# Mutating a nanobody against a Bacillota TIGR00153 family protein

Target, a TIGR00153 family protein from Bacillota: MARVKDSYYFETFVECADYSLQAAKLLKEIMTDYDSTMIGENTKKIHFIEHQGDQVKHNLTKVLARAFITPFDREDIAELSQKIDTMTDSIESVGMRLYTNNIKKIRPDALPVISLLINAVEDVKTLLKEMPNFKRNTAFKDLIIRVNSVEEEADKLFIENMHRLSVEESDPMNVLMWRDIYNALERSVDACEYVADTVEMVVLKNS

Starting nanobody, numbered sequentially along its chain: DVQLVESGGGLVQPGGSLRLSCAASESIFSDSIMAWYRQGPGEQRELVAVISVEGVPSYADSVKGRFTISRDNAKNMVYLLMSNLRPEDTAVYYCNRIVSRPWGQGTQVTVSS

Co-folded model of the target and the binder:
Amino acid sequence: MARVKDSYYFETFVECADYSLQAAKLLKEIMTDYDSTMIGENTKKIHFIEHQGDQVKHNLTKVLARAFITPFDREDIAELSQKIDTMTDSIESVGMRLYTNNIKKIRPDALPVISLLINAVEDVKTLLKEMPNFKRNTAFKDLIIRVNSVEEEADKLFIENMHRLSVEESDPMNVLMWRDIYNALERSVDACEYVADTVEMVVLKNS
Amino acid sequence: DVQLVESGGGLVQPGGSLRLSCAASESIFSDSIMAWYRQGPGEQRELVAVISVEGVPSYADSVKGRFTISRDNAKNMVYLLMSNLRPEDTAVYYCNRIVSRPWGQGTQVTVSS
């Protein structure tokens, strides 16, 4: 039997990030065309996508446990796969919190943050695609910088949105609910940066 | 309003195969995550398969390995190839955007035991 090629691990990271991207795009569709009577059902659809990524990660874990040779440290492969899974879980958490807070209407200033999240996930996916070729790709550092820049822009919007919420919203329950949503969005963008940070560390260790 | 037309259903023996088709009137498919749902007798509509804009498929555990979703964005078509059909697959099958309200008529699949 042929052993697992090194490309399997890198292709699996990209596949997992594809599910993150699907989840983020689905979340944007849910929030843009928001129907509060359907949020419970729509979060199940996000979970449907997350479950696919979880199965792919489980298969990678099984392959990794039996692999004789790996393209880089076994522990780093496991950590990177976990960080990507956390990225998808964070995106799902935003949808779940729309449900658990019984959000009736989406605040418009949340939509630019979702768009940044999609950009961050796309950049992470691109970074993972280029991971095997980091020595030959002089733009690799620029990809890491781009993910960090999206996170910085998301931080700026987070501060602005939190302030605006406090000024505009008079109902303390609505403030509480929307603080929860803004925090979940911010953590989702942070999860993208954590994946990029892990990739950068792996690349440095193997340079 | 985008019209969605499901077709390809019918009566089939257990272990048989069917290919369902979903046509839309416009390019809305090419920008949307598309899905197949089914509703069995007395049951709620359930998600069966999803396909991303890029063509990446996802499946319910109950159909994984037996069903294949695909899309042809140039033709505004989504397909569901169903193999090794079981009586529990008997349902009306619907296609739609993953987040959408208007449903088509669906297409009946009946697997006789």
């Amino acid at each position: 039997m042929a052993r697992v090629k090194d490309s399997y691990y890198f292709e699996t990271f990209v596949e997992c990030a594809d599910y993150s991207l699907q989840a983020a795009k689905l979340l944007k569709e849910i929030m843009t065309d928001y129907d509060s009577t359907m949020i419970g059902e729509n979060t199940k659809k996000i979970h449907f996508i997350e479950h696919q990524g979880d199965q792919v990660k489980h298969n990678l874990t099984k392959v990794l446990a039996r692999a004789f040779i790996t393209p880089f440290d076994r522990e780093d492969i496991a950590e990177l796969s976990q960080k990507i899974d956390t990225m998808t879980d964070s995106i799902e958490s935003v949808g779940m919190r729309l449900y658990t807070n019984n959000i009736k209407k989406i605040r418009p200033d949340a939509l630019p943050v979702i768009s940044l999240l999609i950009n961050a996930v796309e950049d992470v996916k691109t970074l993972l695609k280029e991971m095997p070729n980091f020595k030959r790709n002089t733009a690799f550092k620029d990809l890491i910088i781009r993910v960090n820049s999206v996170e910085e822009e998301a931080d700026k919007l987070f501060i602005e949105n939190m302030h605006r919420l406090s000024v505009e919203e008079s109902d303390p329950m609505n403030v509480l609910m929307w603080r929860d949503i803004y925090n979940a969005l911010e953590r989702s963008v942070d999860a993208c940066e954590y994946v990029a940070d892990t990739v950068e560390m792996v690349v440095l260790k193997n340079s | 309003d985008v019209q969605l037309v499901e077709s390809g259903g019918g009566l089939v023996q257990p272990g048989g195969s069917l290919r369902l088709s979903c046509a839309a009137s416009e390019s809305i498919f090419s920008d949307s995550i598309m899905a197949w749902y089914r509703q069995g007798p007395g049951e709620q509509r359930e998600l069966v398969a999803v396909i991303s804009v890029e063509g990446v498929p996802s499946y319910a555990d109950s159909v994984k390995g037996r069903f294949t979703i695909s899309r042809d964005n140039a033709k505004n078509m989504v397909y569901l190839l169903m193999s090794n059909l079981r009586p529990e697959d008997t349902a009306v099958y619907y296609c739609n955007r993953i987040v959408s309200r208007p449903w088509g008529q669906g297409t009946q699949v009946t697997v006789s035991s």

All structures and binding effects described here were computed, and none has been checked by experiment.

## Trial 1: P57R and Y59L

Together, the CDR2 mutations P57R and Y59L were predicted to improve binding, and both entered the working design. Position 57 lost its backbone hydrogen bond to target Y19, while position 59 kept its own to target Q52. The benefit may have come through their neighbors: binder V56 gained contact with target D18, and both V56 and S58 formed hydrogen bonds to target Q22.

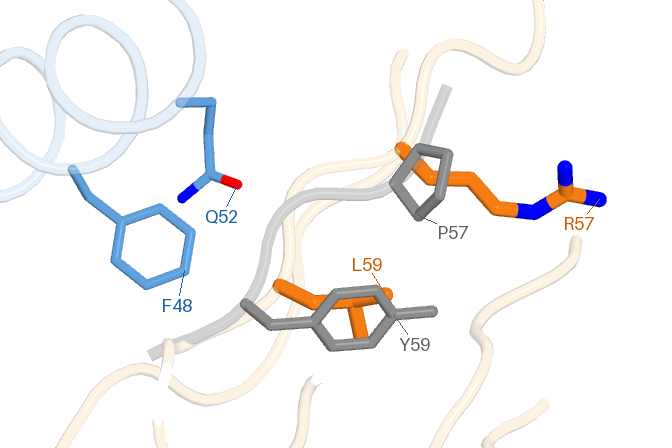
Y59L and P57R with target F48 and Q52, showing old side chains in gray, new ones in orange and target residues in blue. Each close-up shows one of several predicted models, with close polar atoms joined by dashes; only those that persist from model to model count as bonds in the text.

## Trial 2: S52N and I98S

Predicted affinity was far lower with S52N in CDR2 and I98S in CDR3, and the variant could not be reliably placed on the target. S52 had only grazed target Q22, but I98 had rested against target L26 and K45, with a backbone hydrogen bond to the latter. Serine probably offered too little nonpolar surface there, although S52N may have contributed.

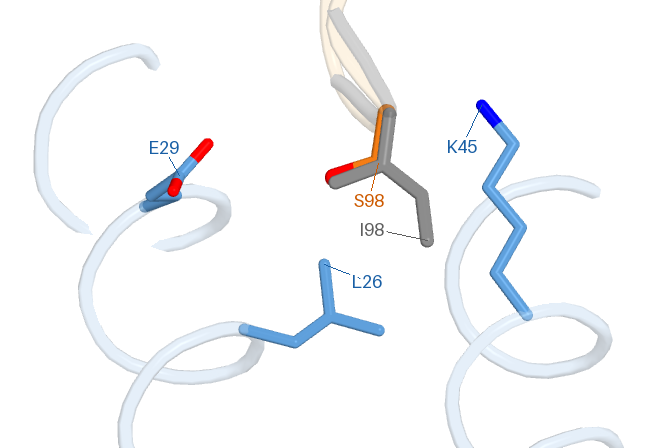
I98S laid onto the earlier design's pose, with target L26, E29 and K45.

## Trial 3: S58N and L59F

S58N with L59F was predicted to impair binding. N58 kept the hydrogen bond to target Q22 and reached further, to Y19 and I49, but F59 lost the backbone bond to target Q52. Binder I33 also lost its hold on target K25 and E29, and binder A60 left F48, suggesting that the extra bulk shifted the nanobody.

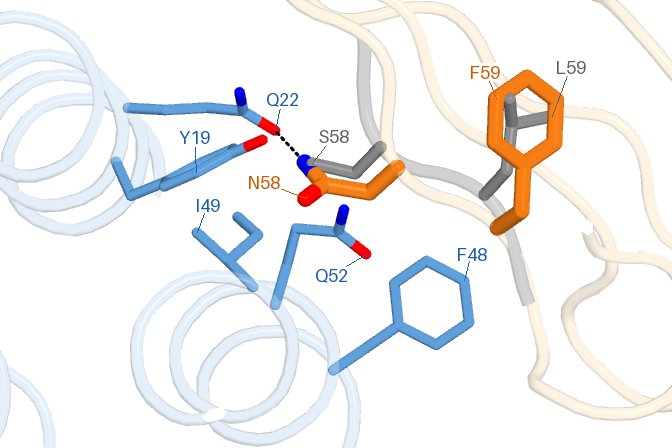
S58N and L59F with target Y19, Q22, F48, I49 and Q52.

## Trial 4: S32L and I98R

Combining S32L in CDR1 with I98R gave much lower predicted affinity and no dependable binding orientation. S32 had merely brushed target E29. Arginine at 98 would bring a positive charge beside target K45 and nonpolar L26, a plausible mismatch, though its effect was not separated from that of S32L.

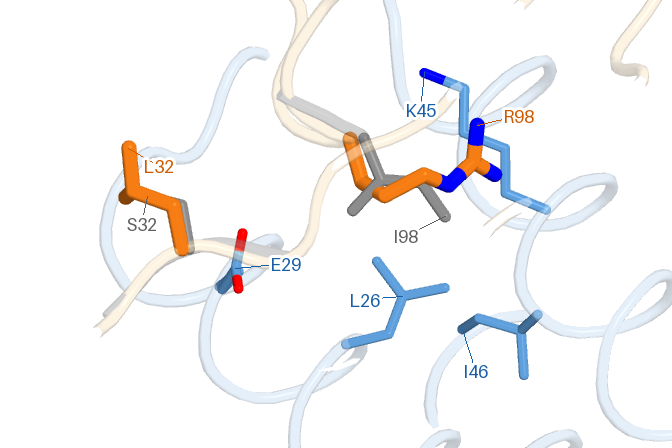
I98R and S32L laid onto the earlier design's pose, with target L26, E29, K45 and I46.

## Trial 5: S32A and V50Y

S32A and V50Y were predicted to impair binding severely, leaving the arrangement of the complex uncertain. The change at 32 was small and peripheral. V50 in CDR2, however, had sat directly against target F48, so I suspect that a tyrosine ring had too little room there.

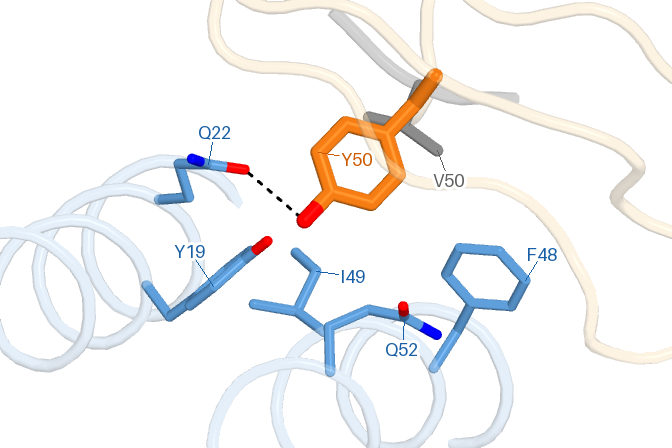
V50Y with target Y19, Q22, F48, I49 and Q52.

## Trial 6: L59T and V99Y

With L59T and the CDR3 mutation V99Y, predicted affinity was much lower and the docking was unreliable. L59 had bonded to target Q52 through its backbone, and V99 had nestled against target E29 and I30. Tyrosine may have crowded that site, or beta-branched threonine may have disturbed the backbone at 59.

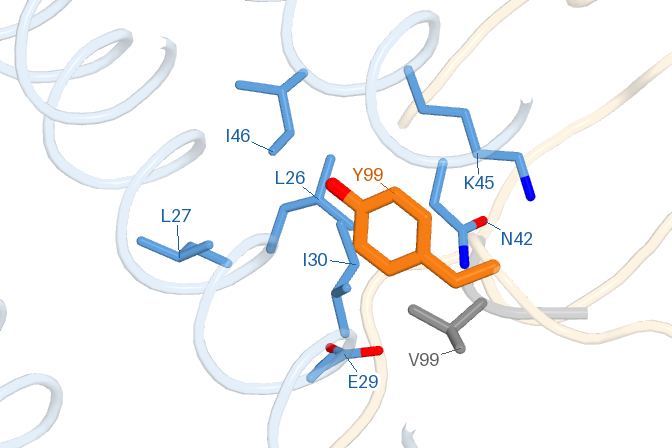
V99Y laid onto the earlier design's pose, with target L26, L27, E29, I30, N42, K45 and I46.

## Trial 7: R57G and S58A

The pair R57G and S58A was predicted to impair binding strongly. Position 57 remained marginal to target Y19, but alanine at 58 lost the hydrogen bond to target Q22 and the contact with F48, retaining only Q52. In CDR3, R97 lost a salt bridge to target D33, and V99 left target I30. The missing hydroxyl was a likely cause, perhaps compounded by glycine loosening the loop.

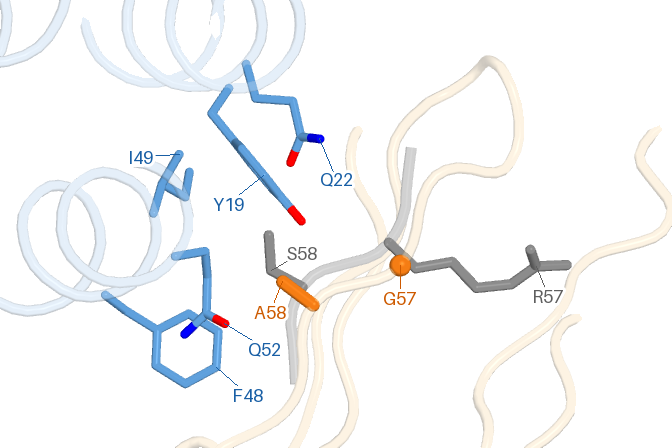
S58A and R57G with target Y19, Q22, F48, I49 and Q52.

## Trial 8: V56I and V99T

Predicted affinity was higher with V56I and V99T, and both were carried forward. I56 kept the contact with target D18 and the backbone bond to Q22, while trading Y19 for L21 and more contact with Q22, a reasonable use of its extra carbon. T99, shaped much like valine, stayed against target E29 and I30. Binder R45 gained a salt bridge to target E41 as binder R97 lost its bridge to D33. Neither mutation could be credited alone.

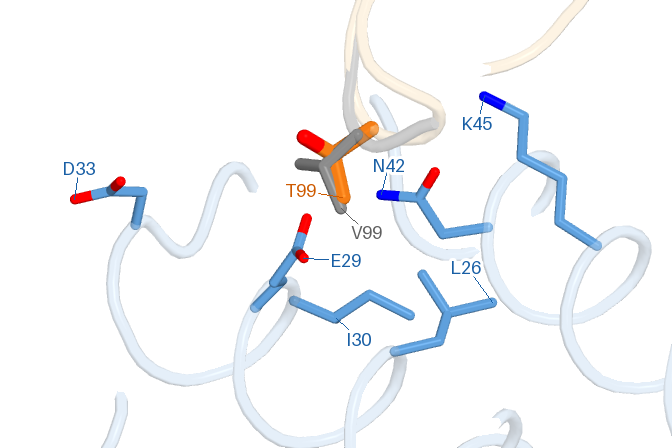
V99T with target L26, E29, I30, D33, N42 and K45.

## Trial 9: R57F

On its own, R57F was predicted to impair binding. Both side chains only skimmed target Y19 and Q22, so local contacts did not explain the result. Binder R45 lost its salt bridge to target E41, though the importance of that distant change was unclear.

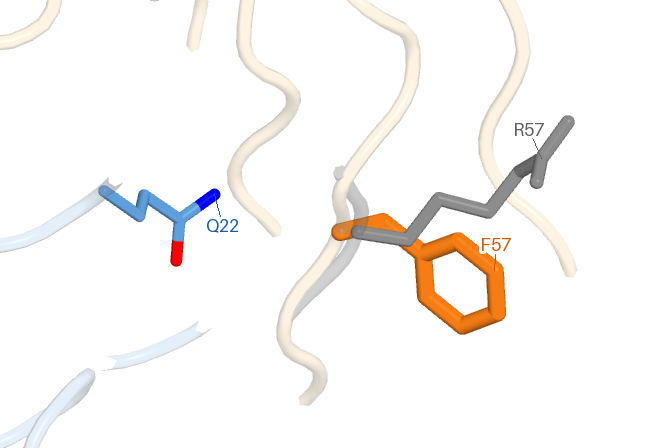
R57F with target Q22.

## Trial 10: L59V

L59V gave lower predicted affinity. The backbone bond to target Q52 survived, but framework residue Y37 no longer lay against target K45. Branching closer to the backbone may have subtly changed how the nanobody sat.

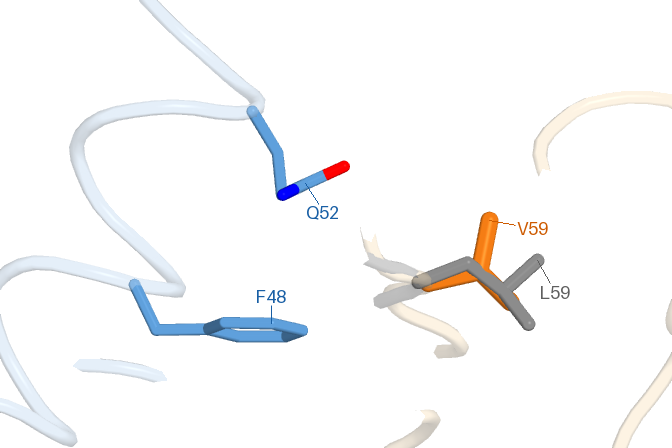
L59V with target F48 and Q52.

## Trial 11: I56F and S100I

Predicted affinity was far lower for I56F with S100I. F56 abandoned target D18, L21 and Q22 and met E15 instead. In CDR3, I100 engaged target I30 and N42, whereas serine had only brushed M38 and K45. Framework Y37 and L47 lost their packing against target K45, and binder R45 lost its bridge to E41. The larger side chains seemed to have displaced the nanobody.

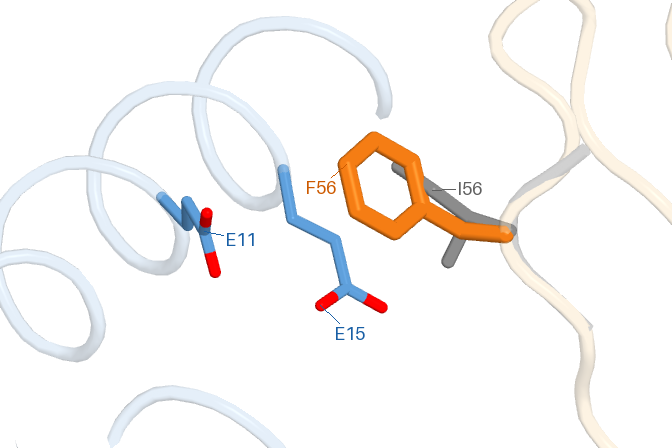
I56F with target E11 and E15, with the old binder laid onto the new pose.

## Trial 12: S58Y

The single mutation S58Y was predicted to impair binding severely, and no trustworthy docked arrangement emerged. Serine had fitted against target F48 and Q52 while hydrogen bonding to Q22. Read alongside the asparagine and alanine variants, this suggested a site that needed both small size and a hydrogen-bonding group.

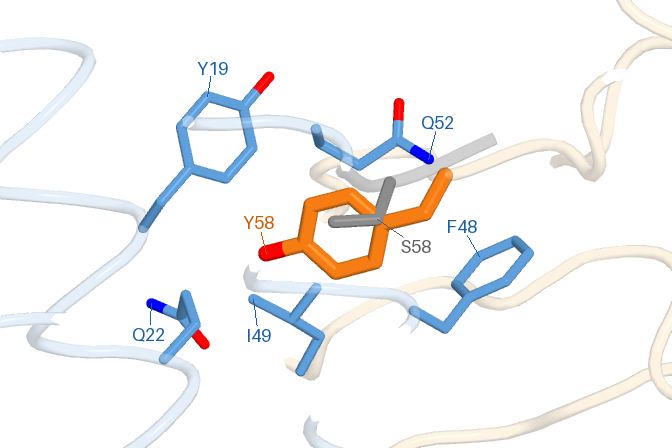
S58Y with target Y19, Q22, F48, I49 and Q52.

## Trial 13: R57K

Predicted affinity was lower with R57K. Lysine kept the positive charge and the same faint contact with target Y19 and Q22. Charge alone therefore seemed insufficient, and the contacts did not reveal why arginine was preferred.

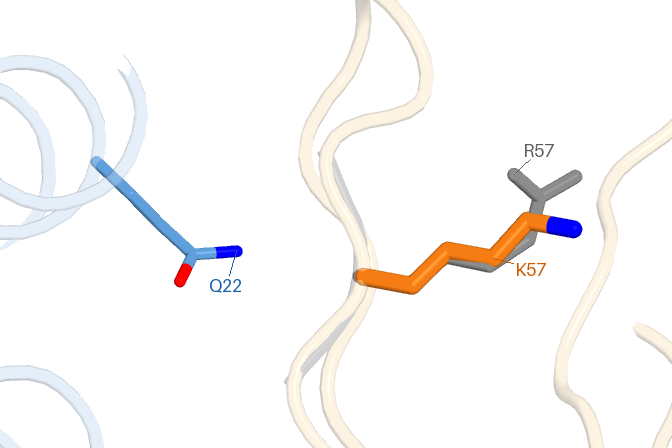
R57K with target Q22.

## Trial 14: S32T and I33V

S32T and I33V together gave much lower predicted affinity. Neither new residue kept a consistent contact with the target. I33 had lain across target K25, L26 and E29, with a backbone bond to E29, so valine may have been too short, or threonine may have reshaped CDR1.

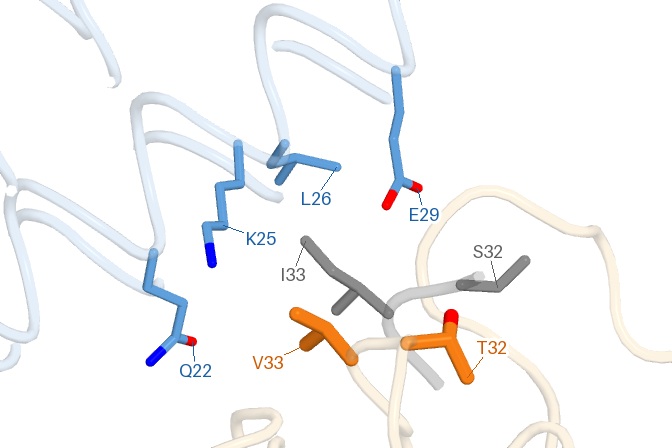
I33V and S32T with target Q22, K25, L26 and E29.

## Trial 15: I33F and I98V

I33F with I98V left predicted affinity about the same, and neither was adopted. F33 lay along target Q22, K25 and L26 and kept the backbone bond to E29, while V98 preserved isoleucine's contacts with target L26 and K45. Binder R57 gained a backbone bond to target Y19, and binder R45 lost its bridge to E41. Both sites apparently tolerated these hydrophobic replacements, at least in combination.

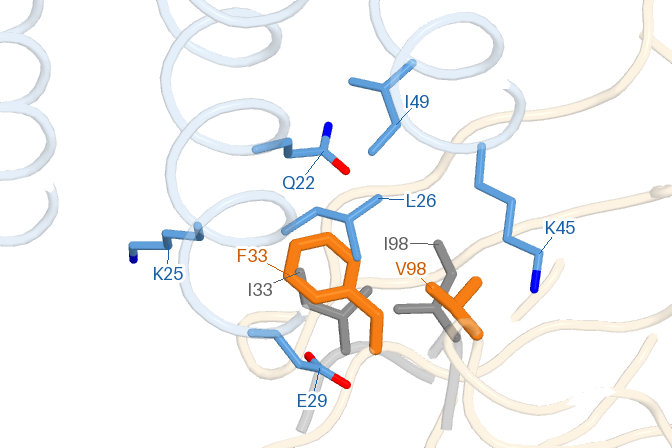
I33F and I98V with target Q22, K25, L26, E29, K45 and I49.

## Trial 16: S32R

S32R was predicted to improve binding and joined the working design. Where serine had just grazed target E29, the long, positively charged arginine formed a salt bridge with D33 in a target loop. This probably accounted for the gain, which came despite the loss of binder R45's bridge to target E41.

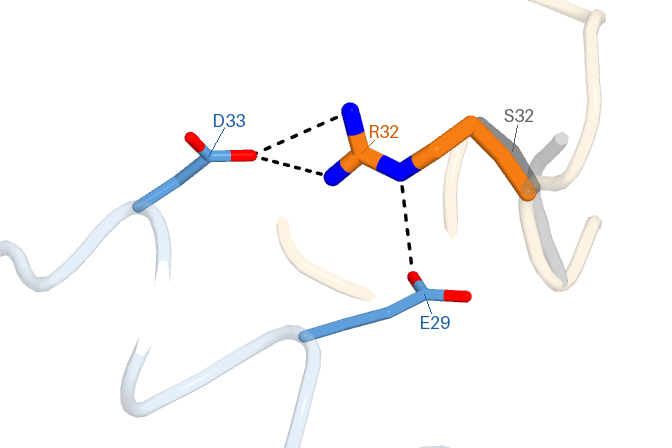
S32R with target E29 and D33.

## What the predictions favor

The best design carried S32R, V56I, P57R, Y59L and V99T. Its interface was modeled with confidence, and its predicted affinity was far higher than that of the starting nanobody.

Final sequence: DVQLVESGGGLVQPGGSLRLSCAASESIFSDRIMAWYRQGPGEQRELVAVISVEGIRSLADSVKGRFTISRDNAKNMVYLLMSNLRPEDTAVYYCNRITSRPWGQGTQVTVSS

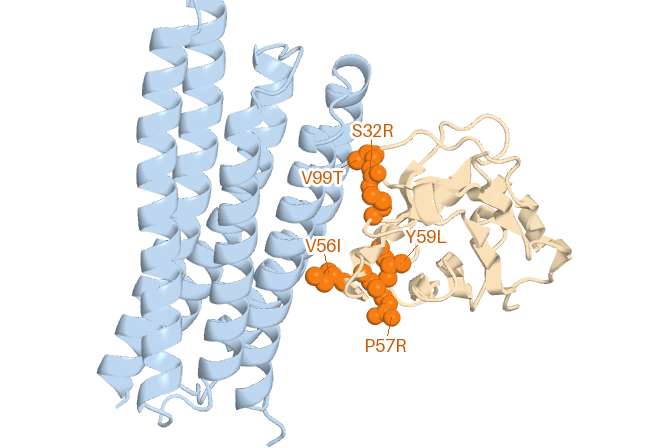
The whole final complex, with the target in pale blue, the binder in pale orange and side chains that differ from the start as orange spheres.

The predictions favored nonpolar side chains fitted to the target's helices: isoleucine or phenylalanine at binder 33 and isoleucine or valine at 98 around target L26, compact V50 against F48, and I56 beside L21. Framework Y37 and L47 covered target K45, and small, branched T99 sat at E29 and I30.

Polar contacts surrounded this core. Target Q22 bonded to binder S52, S58 and the backbone of I56, while the target's H51, Q52 and Q55 patch met binder D61, K64 and the backbone of L59. Binder R32, E54 and R101 formed salt bridges with target D33, K25 and E41, respectively. Arginine at 57 and leucine at 59 were preferred for less obvious reasons.

The clearest thing to avoid was a bulky ring at 58. With less certainty, because they came in paired mutations, the predictions also disfavored aromatics at 50, 56 and 99, polar or charged residues at 98, shortening I33, and removing the hydroxyl of S58.